The target is a PqqD family protein from a hydrothermal vent metagenome.

Target sequence: MKDDTCMPMQKQGMISQLVDGEVLILNNQGAEVHQLNEVASLIWSYCDGAHSIDSIALLLLEKYAVSEMQAAKDTAQTVSQFKEKGLLESVDR

Starting nanobody: QVQLVESGGGLVQAGGSLRLSCTASGRTSGLRSMAWFRQAPGKEREFLATVLFRKDITYYMDSVKGRFTISRDKGKNTVYLQMDSLKPEDTAVYYCTAFVGTPVSQIYWGQGTQVTVSS

Predicted starting complex, target first:
């Protein structure tokens, strides 16, 4: 059925290593590494299952001088990339 | 589109040293970091170390920390992996990678270079 996560959550078993303000995400099995820029790292930190994409976008406005439309677009695109890379928990039972 | 060419692999005795190099070419304008992975026969690929180009900050996995050193030539898109105190379990194909773009970087892989450590 449809795998649609309204409140993105980091997949269990991933290690997040902060290096110079940017997150490296490592698979616990050590086969994959993903590098995020600073904005993506901040969005990633809010992917705790308790923030909607819209809520995360509003939090970006508090830190970055961008429009509400740009924050929403950037957040949605970044979360979409997290999903495409398999970094988010699926909403399946 | 980034091309990576590794070199420096070979046969070495346990306790010895080897230096790998890797040069990135092509569309490198968004290059953010380069890293080394390895894959031993019958095992999964393993991340070893990376250098982030902004401030040349390095990060190492515990399995190689203190024995391996990643560095780069700022005048070229070239990274090195200095491997000291080599052990037979370091025998693997070593791969260079490049991380390009944002917000989540795309990874490009080299062809690999064989390192064989005899006991």
């Amino acid at each position: 059925m449809k795998d649609d996560t309204c409140m993105p959550m980091q997949k269990q078993g991933m290690i997040s290593q902060l290096v110079d303000g940017e997150v490296l995400i490592l698979n616990n099995q050590g086969a994959e590494v993903h590098q995020l820029n600073e904005v993506a790292s901040l969005i990633w930190s809010y992917c705790d299952g308790a923030h909607s994409i819209d809520s995360i976008a509003l939090l970006l406005l508090e830190k970055y001088a961008v429009s509400e439309m740009q924050a929403a677009k950037d957040t949605a695109q970044t979360v979409s990339q997290f999903k495409e890379k398999g970094l988010l928990e699926s909403v399946d039972r | 589109q980034v091309q990576l060419v590794e070199s420096g692999g070979g046969l070495v005795q346990a306790g010895g040293s080897l230096r790998l190099s890797c040069t990135a070419s092509g569309r490198t304008s968004g290059l953010r970091s380069m890293a080394w992975f390895r894959q031993a026969p019958g095992k999964e690929r393993e991340f070893l170390a990376t250098v982030l180009f902004r401030k040349d900050i390095t990060y190492y996995m515990d399995s190689v920390k203190g024995r391996f050193t990643i560095s780069r030539d700022k005048g070229k898109n070239t990274v090195y992996l200095q491997m000291d105190s080599l052990k037979p379990e370091d025998t693997a194909v070593y791969y260079c990678t490049a991380f390009v773009g944002t917000p989540v970087s795309q990874i490009y892989w080299g062809q690999g270079t064989q390192v064989t450590v005899s006991s």

All structures and outcomes here are computed predictions, and none rests on a measured affinity.

The first step makes Tyr59Asp and Phe99Tyr in the nanobody. Tyr59, in CDR2, lies against target Gln17 and Val19, while Phe99, in CDR3, covers target Val33 and Gln35. The pair ranks far worse than the starting design, which remains the baseline. No reliable pose emerges, so contacts cannot explain the loss, though both mutations plausibly put polar groups where the target offers valines.

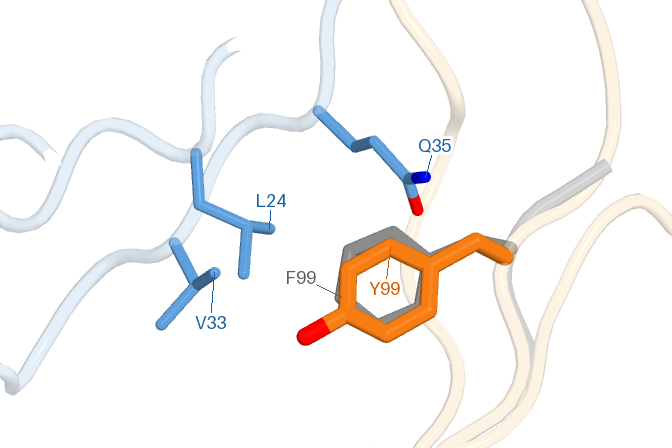
Phe99Tyr, with the old side chain gray, the new one orange, and target Leu24, Val33 and Gln35 blue. Dashes in these pictures mark polar contacts in a single prediction; the text follows the consensus of the predictions, so the two can differ.

Next come Lys55His and Ser105Ile. Lys55 in CDR2 forms a salt bridge with target Asp20, and Ser105 in CDR3 pairs backbone to backbone with target Gln35. The predicted effect is strongly negative. Histidine hydrogen-bonds to Asp20, and isoleucine keeps the pairing while pressing on Gln35. Either the lost charge or the added bulk could be responsible.

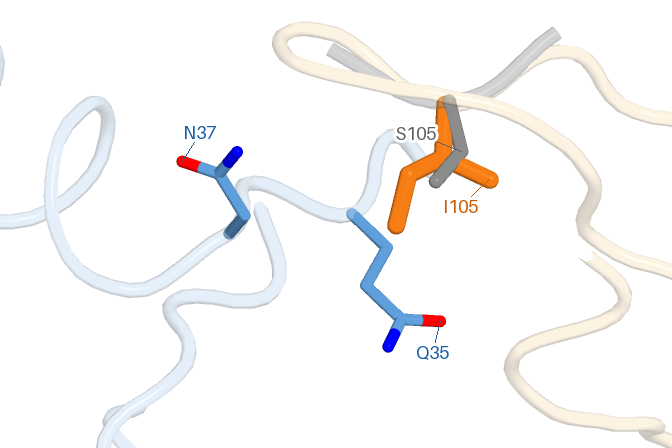
Ser105Ile beside target Gln35 and Asn37.

Arg32Met replaces a CDR1 arginine that makes a salt bridge to target Glu22 and touches target Asn37. It comes out behind in the prediction. Methionine lies along target Gln35 and Asn37, which in this setting apparently does not repay the lost salt bridge.

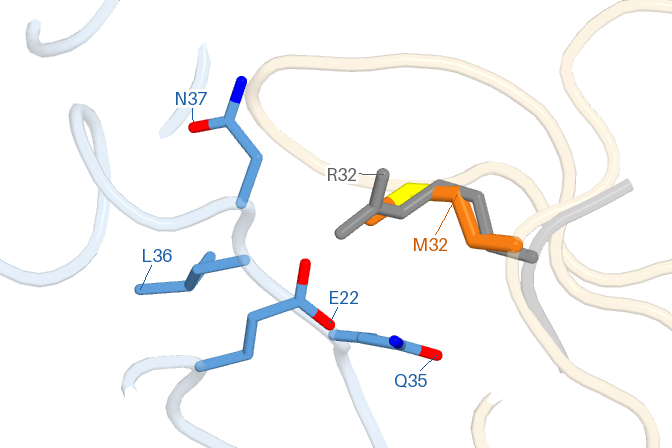
Arg32Met with target Glu22, Gln35, Leu36 and Asn37.

Pro103Thr alters a CDR3 proline that shares a backbone hydrogen bond with target Asn37 and rests on Thr78 and Gln81 of a target helix. This ranks worse. Threonine keeps those contacts, but the binder's neighboring Thr102 loses touch with Asn37, perhaps because the loop sits differently.

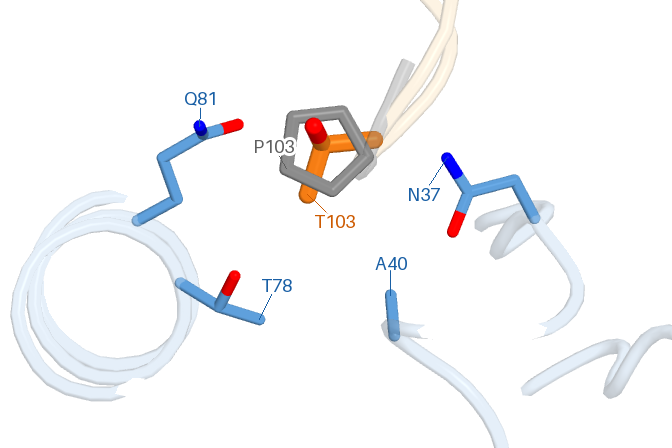
Pro103Thr among target Asn37, Ala40, Thr78 and Gln81.

Thr102Lys and Pro103Phe change that same proline together with the threonine that leans on target Asn37. The design comes out ahead in the prediction and becomes the baseline. Phe103 keeps the backbone bond to Asn37 and spreads over target Val39, Asp74, Gln77 and Thr78, and both new residues hydrogen-bond to target Gln81 through their backbones. A broad ring covering more helix is a plausible explanation, although the lysine's share cannot be separated.

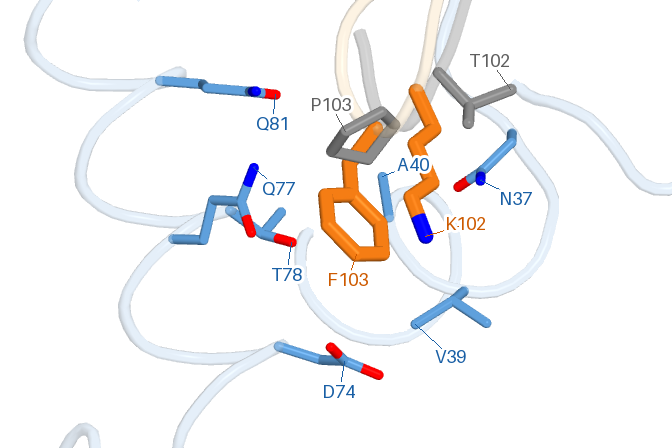
Thr102Lys and Pro103Phe with target Asn37, Val39, Asp74, Gln77, Thr78 and Gln81.

The next step combines Ser33Gln in CDR1 with Leu52Met in CDR2. Ser33 hydrogen-bonds to target Gln35, and Leu52 touches target Val19. The result ranks far worse. Glutamine keeps the bond and methionine extends to target Asp20 and Glu22, but the binder's framework Phe47 loses its backbone bond to target Gly30, and its Tyr59 leaves target Leu24. The longer side chains may be shifting the whole binding face.

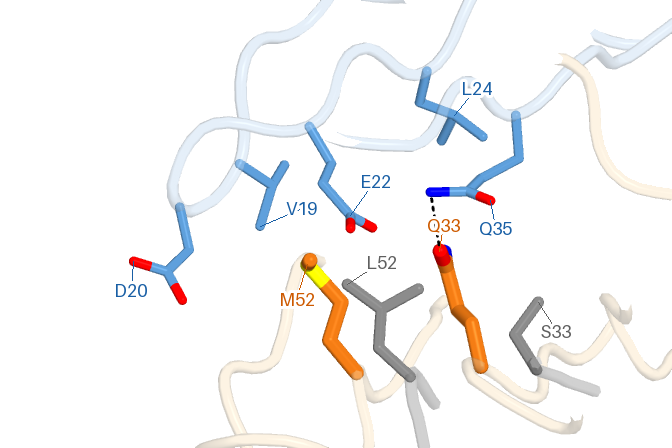
Ser33Gln and Leu52Met facing target Val19, Asp20, Glu22, Leu24 and Gln35.

Leu52Val and Tyr59Trp both concern residues lying on target Val19, with the tyrosine also covering target Gln17 and Leu24. The prediction is essentially unchanged, and the baseline stays. Tryptophan additionally reaches target Leu26 and valine reaches target Asp20, while binder Lys55 trades its salt bridge for a backbone hydrogen bond. There seems to be room for a larger aromatic at position 59.

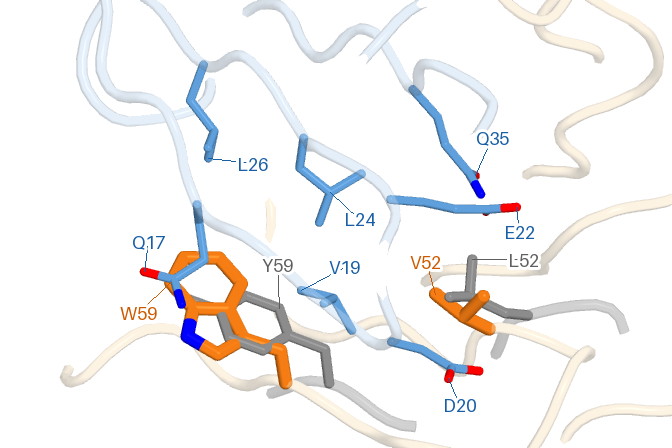
Leu52Val and Tyr59Trp over target Gln17, Val19, Asp20, Leu24 and Leu26.

Leu52Val is then paired with Phe99Met, changing the leucine on target Val19 and the ring on target Val33 and Gln35. The predicted effect is negative. Valine now only grazes the target, and methionine retains just Val33. Since Leu52Val was tolerated in the previous step, suspicion falls on the missing ring, though neither mutation is isolated.

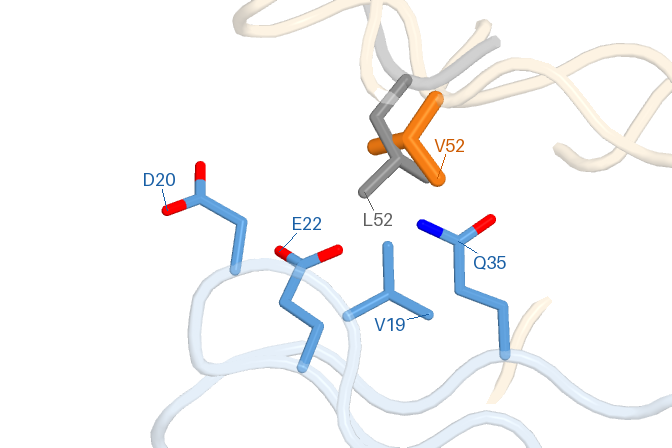
Leu52Val near target Val19, Asp20, Glu22 and Gln35.

Ser33Lys and Ser105Val replace serines that both hydrogen-bond to target Gln35, the latter through its backbone. This design falls far behind in the prediction. It cannot be placed on the target with confidence, so crowding around Gln35 is only a guess.

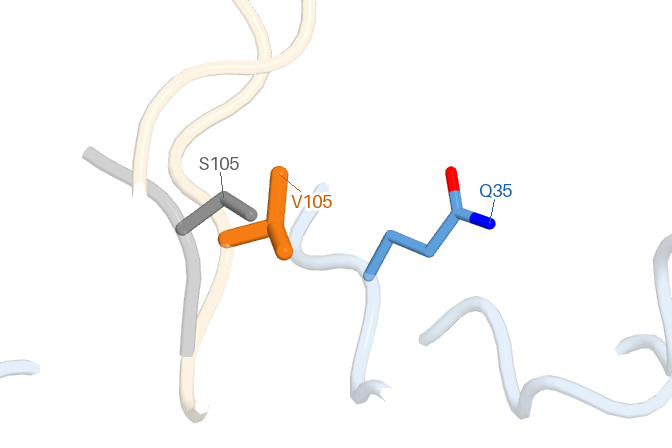
Ser105Val next to target Gln35.

Arg32Met returns, now on the baseline carrying Lys102 and Phe103, where the arginine still pairs with target Glu22 and touches target Asn37. It ranks better and is carried forward. Methionine contacts target Leu36 as well as Gln35 and Asn37, and binder Ser105 gains a hydrogen bond to the Gln35 backbone. The altered CDR3 may let methionine settle more fully along this strand, which would explain why the same mutation gives opposite results.

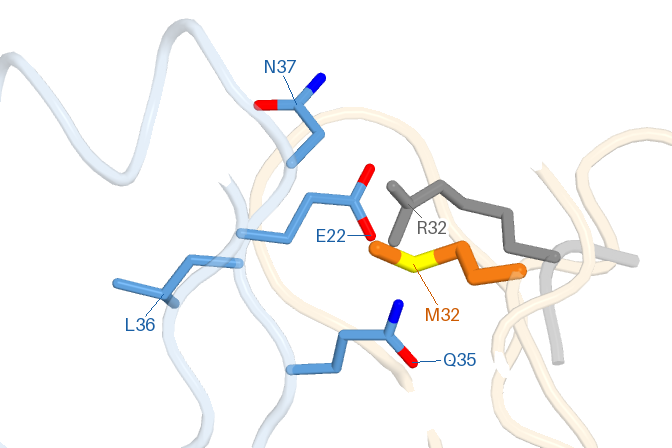
Arg32Met alongside target Glu22, Gln35, Leu36 and Asn37.

Ser33Gly removes the side chain that bonds to target Gln35, while Ile107Thr changes a CDR3 residue with no lasting target contact. The pair ranks level with the baseline and is not kept. Glycine scarcely meets Gln35, but binder Met32, Leu52 and Phe99 gain contacts there, and threonine bonds to the backbone of target Val33. These gains may offset the missing hydroxyl.

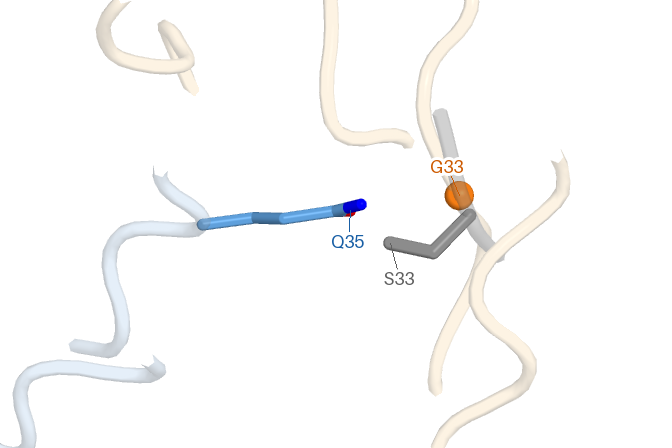
Ser33Gly opposite target Gln35.

Met32Leu swaps the side chain running along target Gln35, Leu36 and Asn37 for a branched one. The predicted effect is negative. Leucine reaches only Gln35, suggesting that methionine's length and flexibility matter more than hydrophobicity alone.

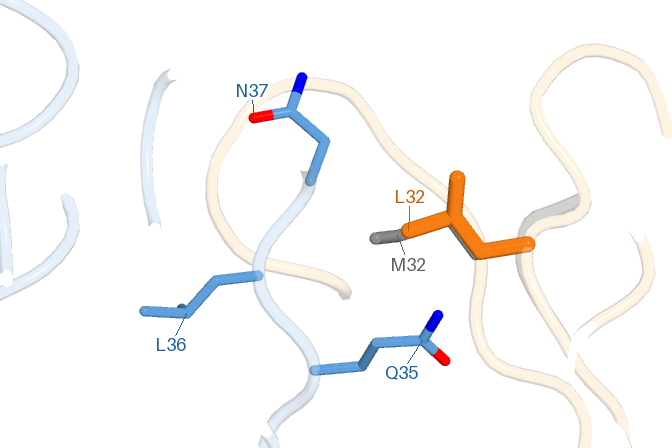
Met32Leu with target Gln35, Leu36 and Asn37.

Met32Tyr and Ser105Thr change that same methionine and the serine that nestles against target Gln35 and bonds to its backbone. Together they rank far worse. Tyrosine hydrogen-bonds to target Glu22 but misses target Leu36, while threonine keeps the hydrogen bonds and loses the close fit against Gln35. Like isoleucine and valine, threonine branches next to the backbone, which position 105 may not tolerate, though each was tried with another mutation.

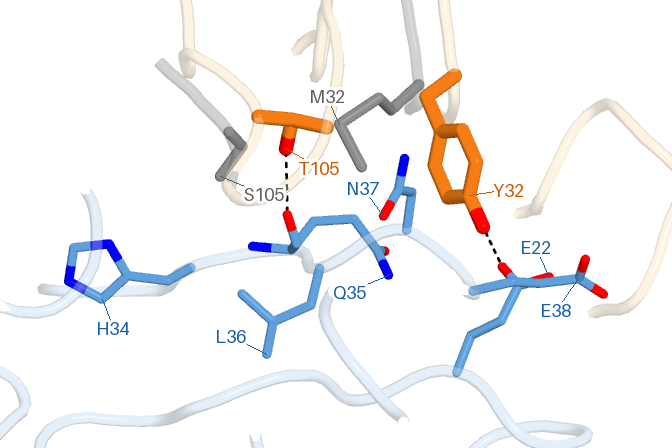
Met32Tyr and Ser105Thr around target Glu22, Gln35, Leu36 and Asn37.

Phe99Gly removes the ring resting on target Val33. It comes out behind in the prediction. Glycine makes no persistent contact, and elsewhere binder Met32 loses target Leu36 and binder Phe103 loses target Val39. The ring probably both covers the valine and helps position the surrounding loops.

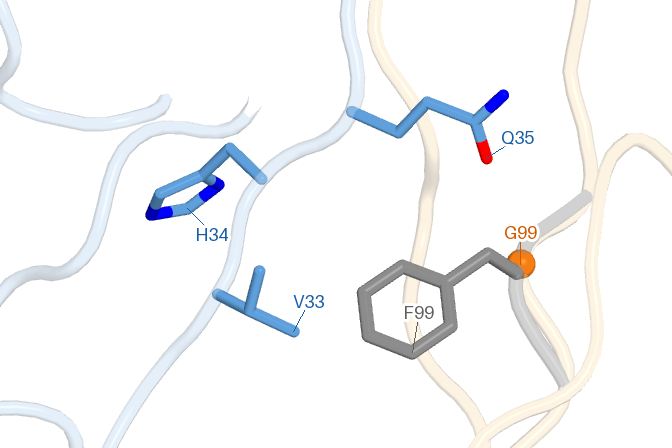
Phe99Gly beside target Val33, His34 and Gln35.

Tyr59Leu and Val104Ala follow. The tyrosine covers target Gln17, Val19 and Leu24, and the CDR3 valine sits among target Leu36, Gln81 and Phe82. The predicted effect is large and negative. Leucine merely brushes the tyrosine's partners, and alanine stays on the helix, adding target Lys85, but loses Leu36. Poorer hydrophobic filling at either site could account for it.

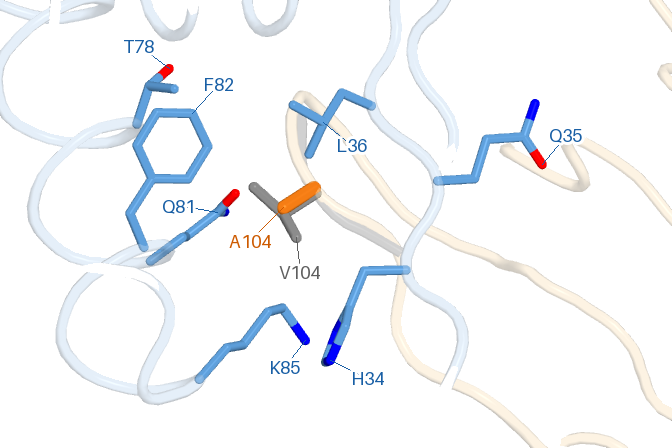
Val104Ala among target Leu36, Gln81, Phe82 and Lys85.

Another step joins Ile57Ser in CDR2 with Gln106Thr in CDR3. Ile57 lies against target Val19 and Asp20, and Gln106 hydrogen-bonds to target Lys85. The design ranks better, and both mutations enter the baseline. Serine gives up Val19 but hydrogen-bonds to Asp20, while threonine preserves the bond to Lys85. A hydroxyl likely suits the carboxylate better than a hydrocarbon does, although either mutation could supply the gain.

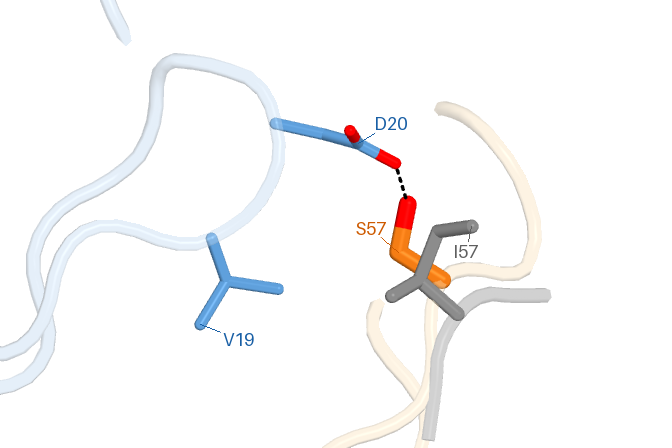
Ile57Ser with target Val19 and Asp20.

Lys55Thr replaces a lysine that now touches target Asp20 without a salt bridge. The predicted effect is neutral, and the baseline stands. Threonine keeps the contact and adds a hydrogen bond, so a positive charge here seems dispensable in this background.

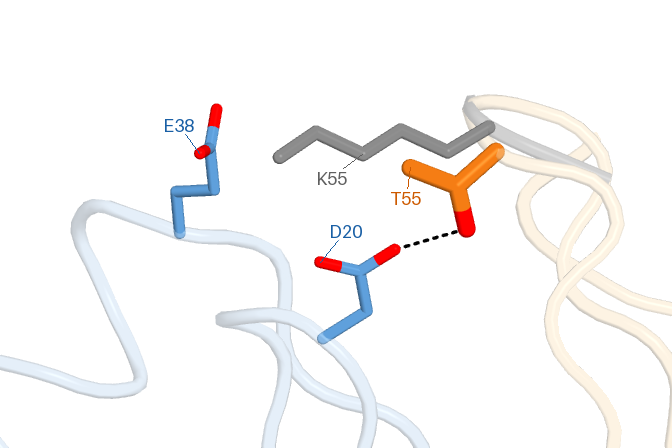
Lys55Thr near target Asp20 and Glu38.

The best design overall carries Arg32Met, Ile57Ser, Thr102Lys, Pro103Phe and Gln106Thr. It ranks far better than the start, and its interface is predicted with confidence.

Final sequence: QVQLVESGGGLVQAGGSLRLSCTASGRTSGLMSMAWFRQAPGKEREFLATVLFRKDSTYYMDSVKGRFTISRDKGKNTVYLQMDSLKPEDTAVYYCTAFVGKFVSTIYWGQGTQVTVSS

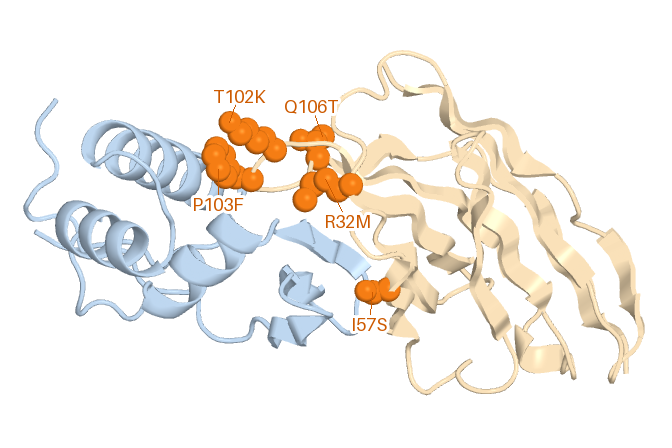
The whole final complex, with the target pale blue, the binder pale orange and the side chains that differ from the start as orange spheres.

The predictions favor a binder whose CDR3 backbone pairs with target Gln35 and Asn37 while its hydrophobic side chains cover the adjoining strand and helix. That means Phe99 over target Val33, Val104 between target Leu36 and Phe82, and Phe103, introduced together with Lys102, against the helix. With that loop in place, methionine is preferred to arginine or leucine at binder position 32.

In CDR2, the favored arrangement is an aromatic at position 59 over target Val19 and Leu24, with polar side chains at 55 and 57 facing target Asp20. The support for Ser57 is shared with Thr106, which bonds to target Lys85. The binder's framework residues Phe37, Arg45, Phe47 and Met61 meet the target between Leu26 and Val33, but their preferences are untested.

The predictions argue against stripping the side chain from binder position 99. On the weaker evidence of paired mutations, they also discourage losing the ring at 59, shrinking 104, and placing long side chains at 33 or beta-branched ones at 105, where small residues appear to fit best around target Gln35.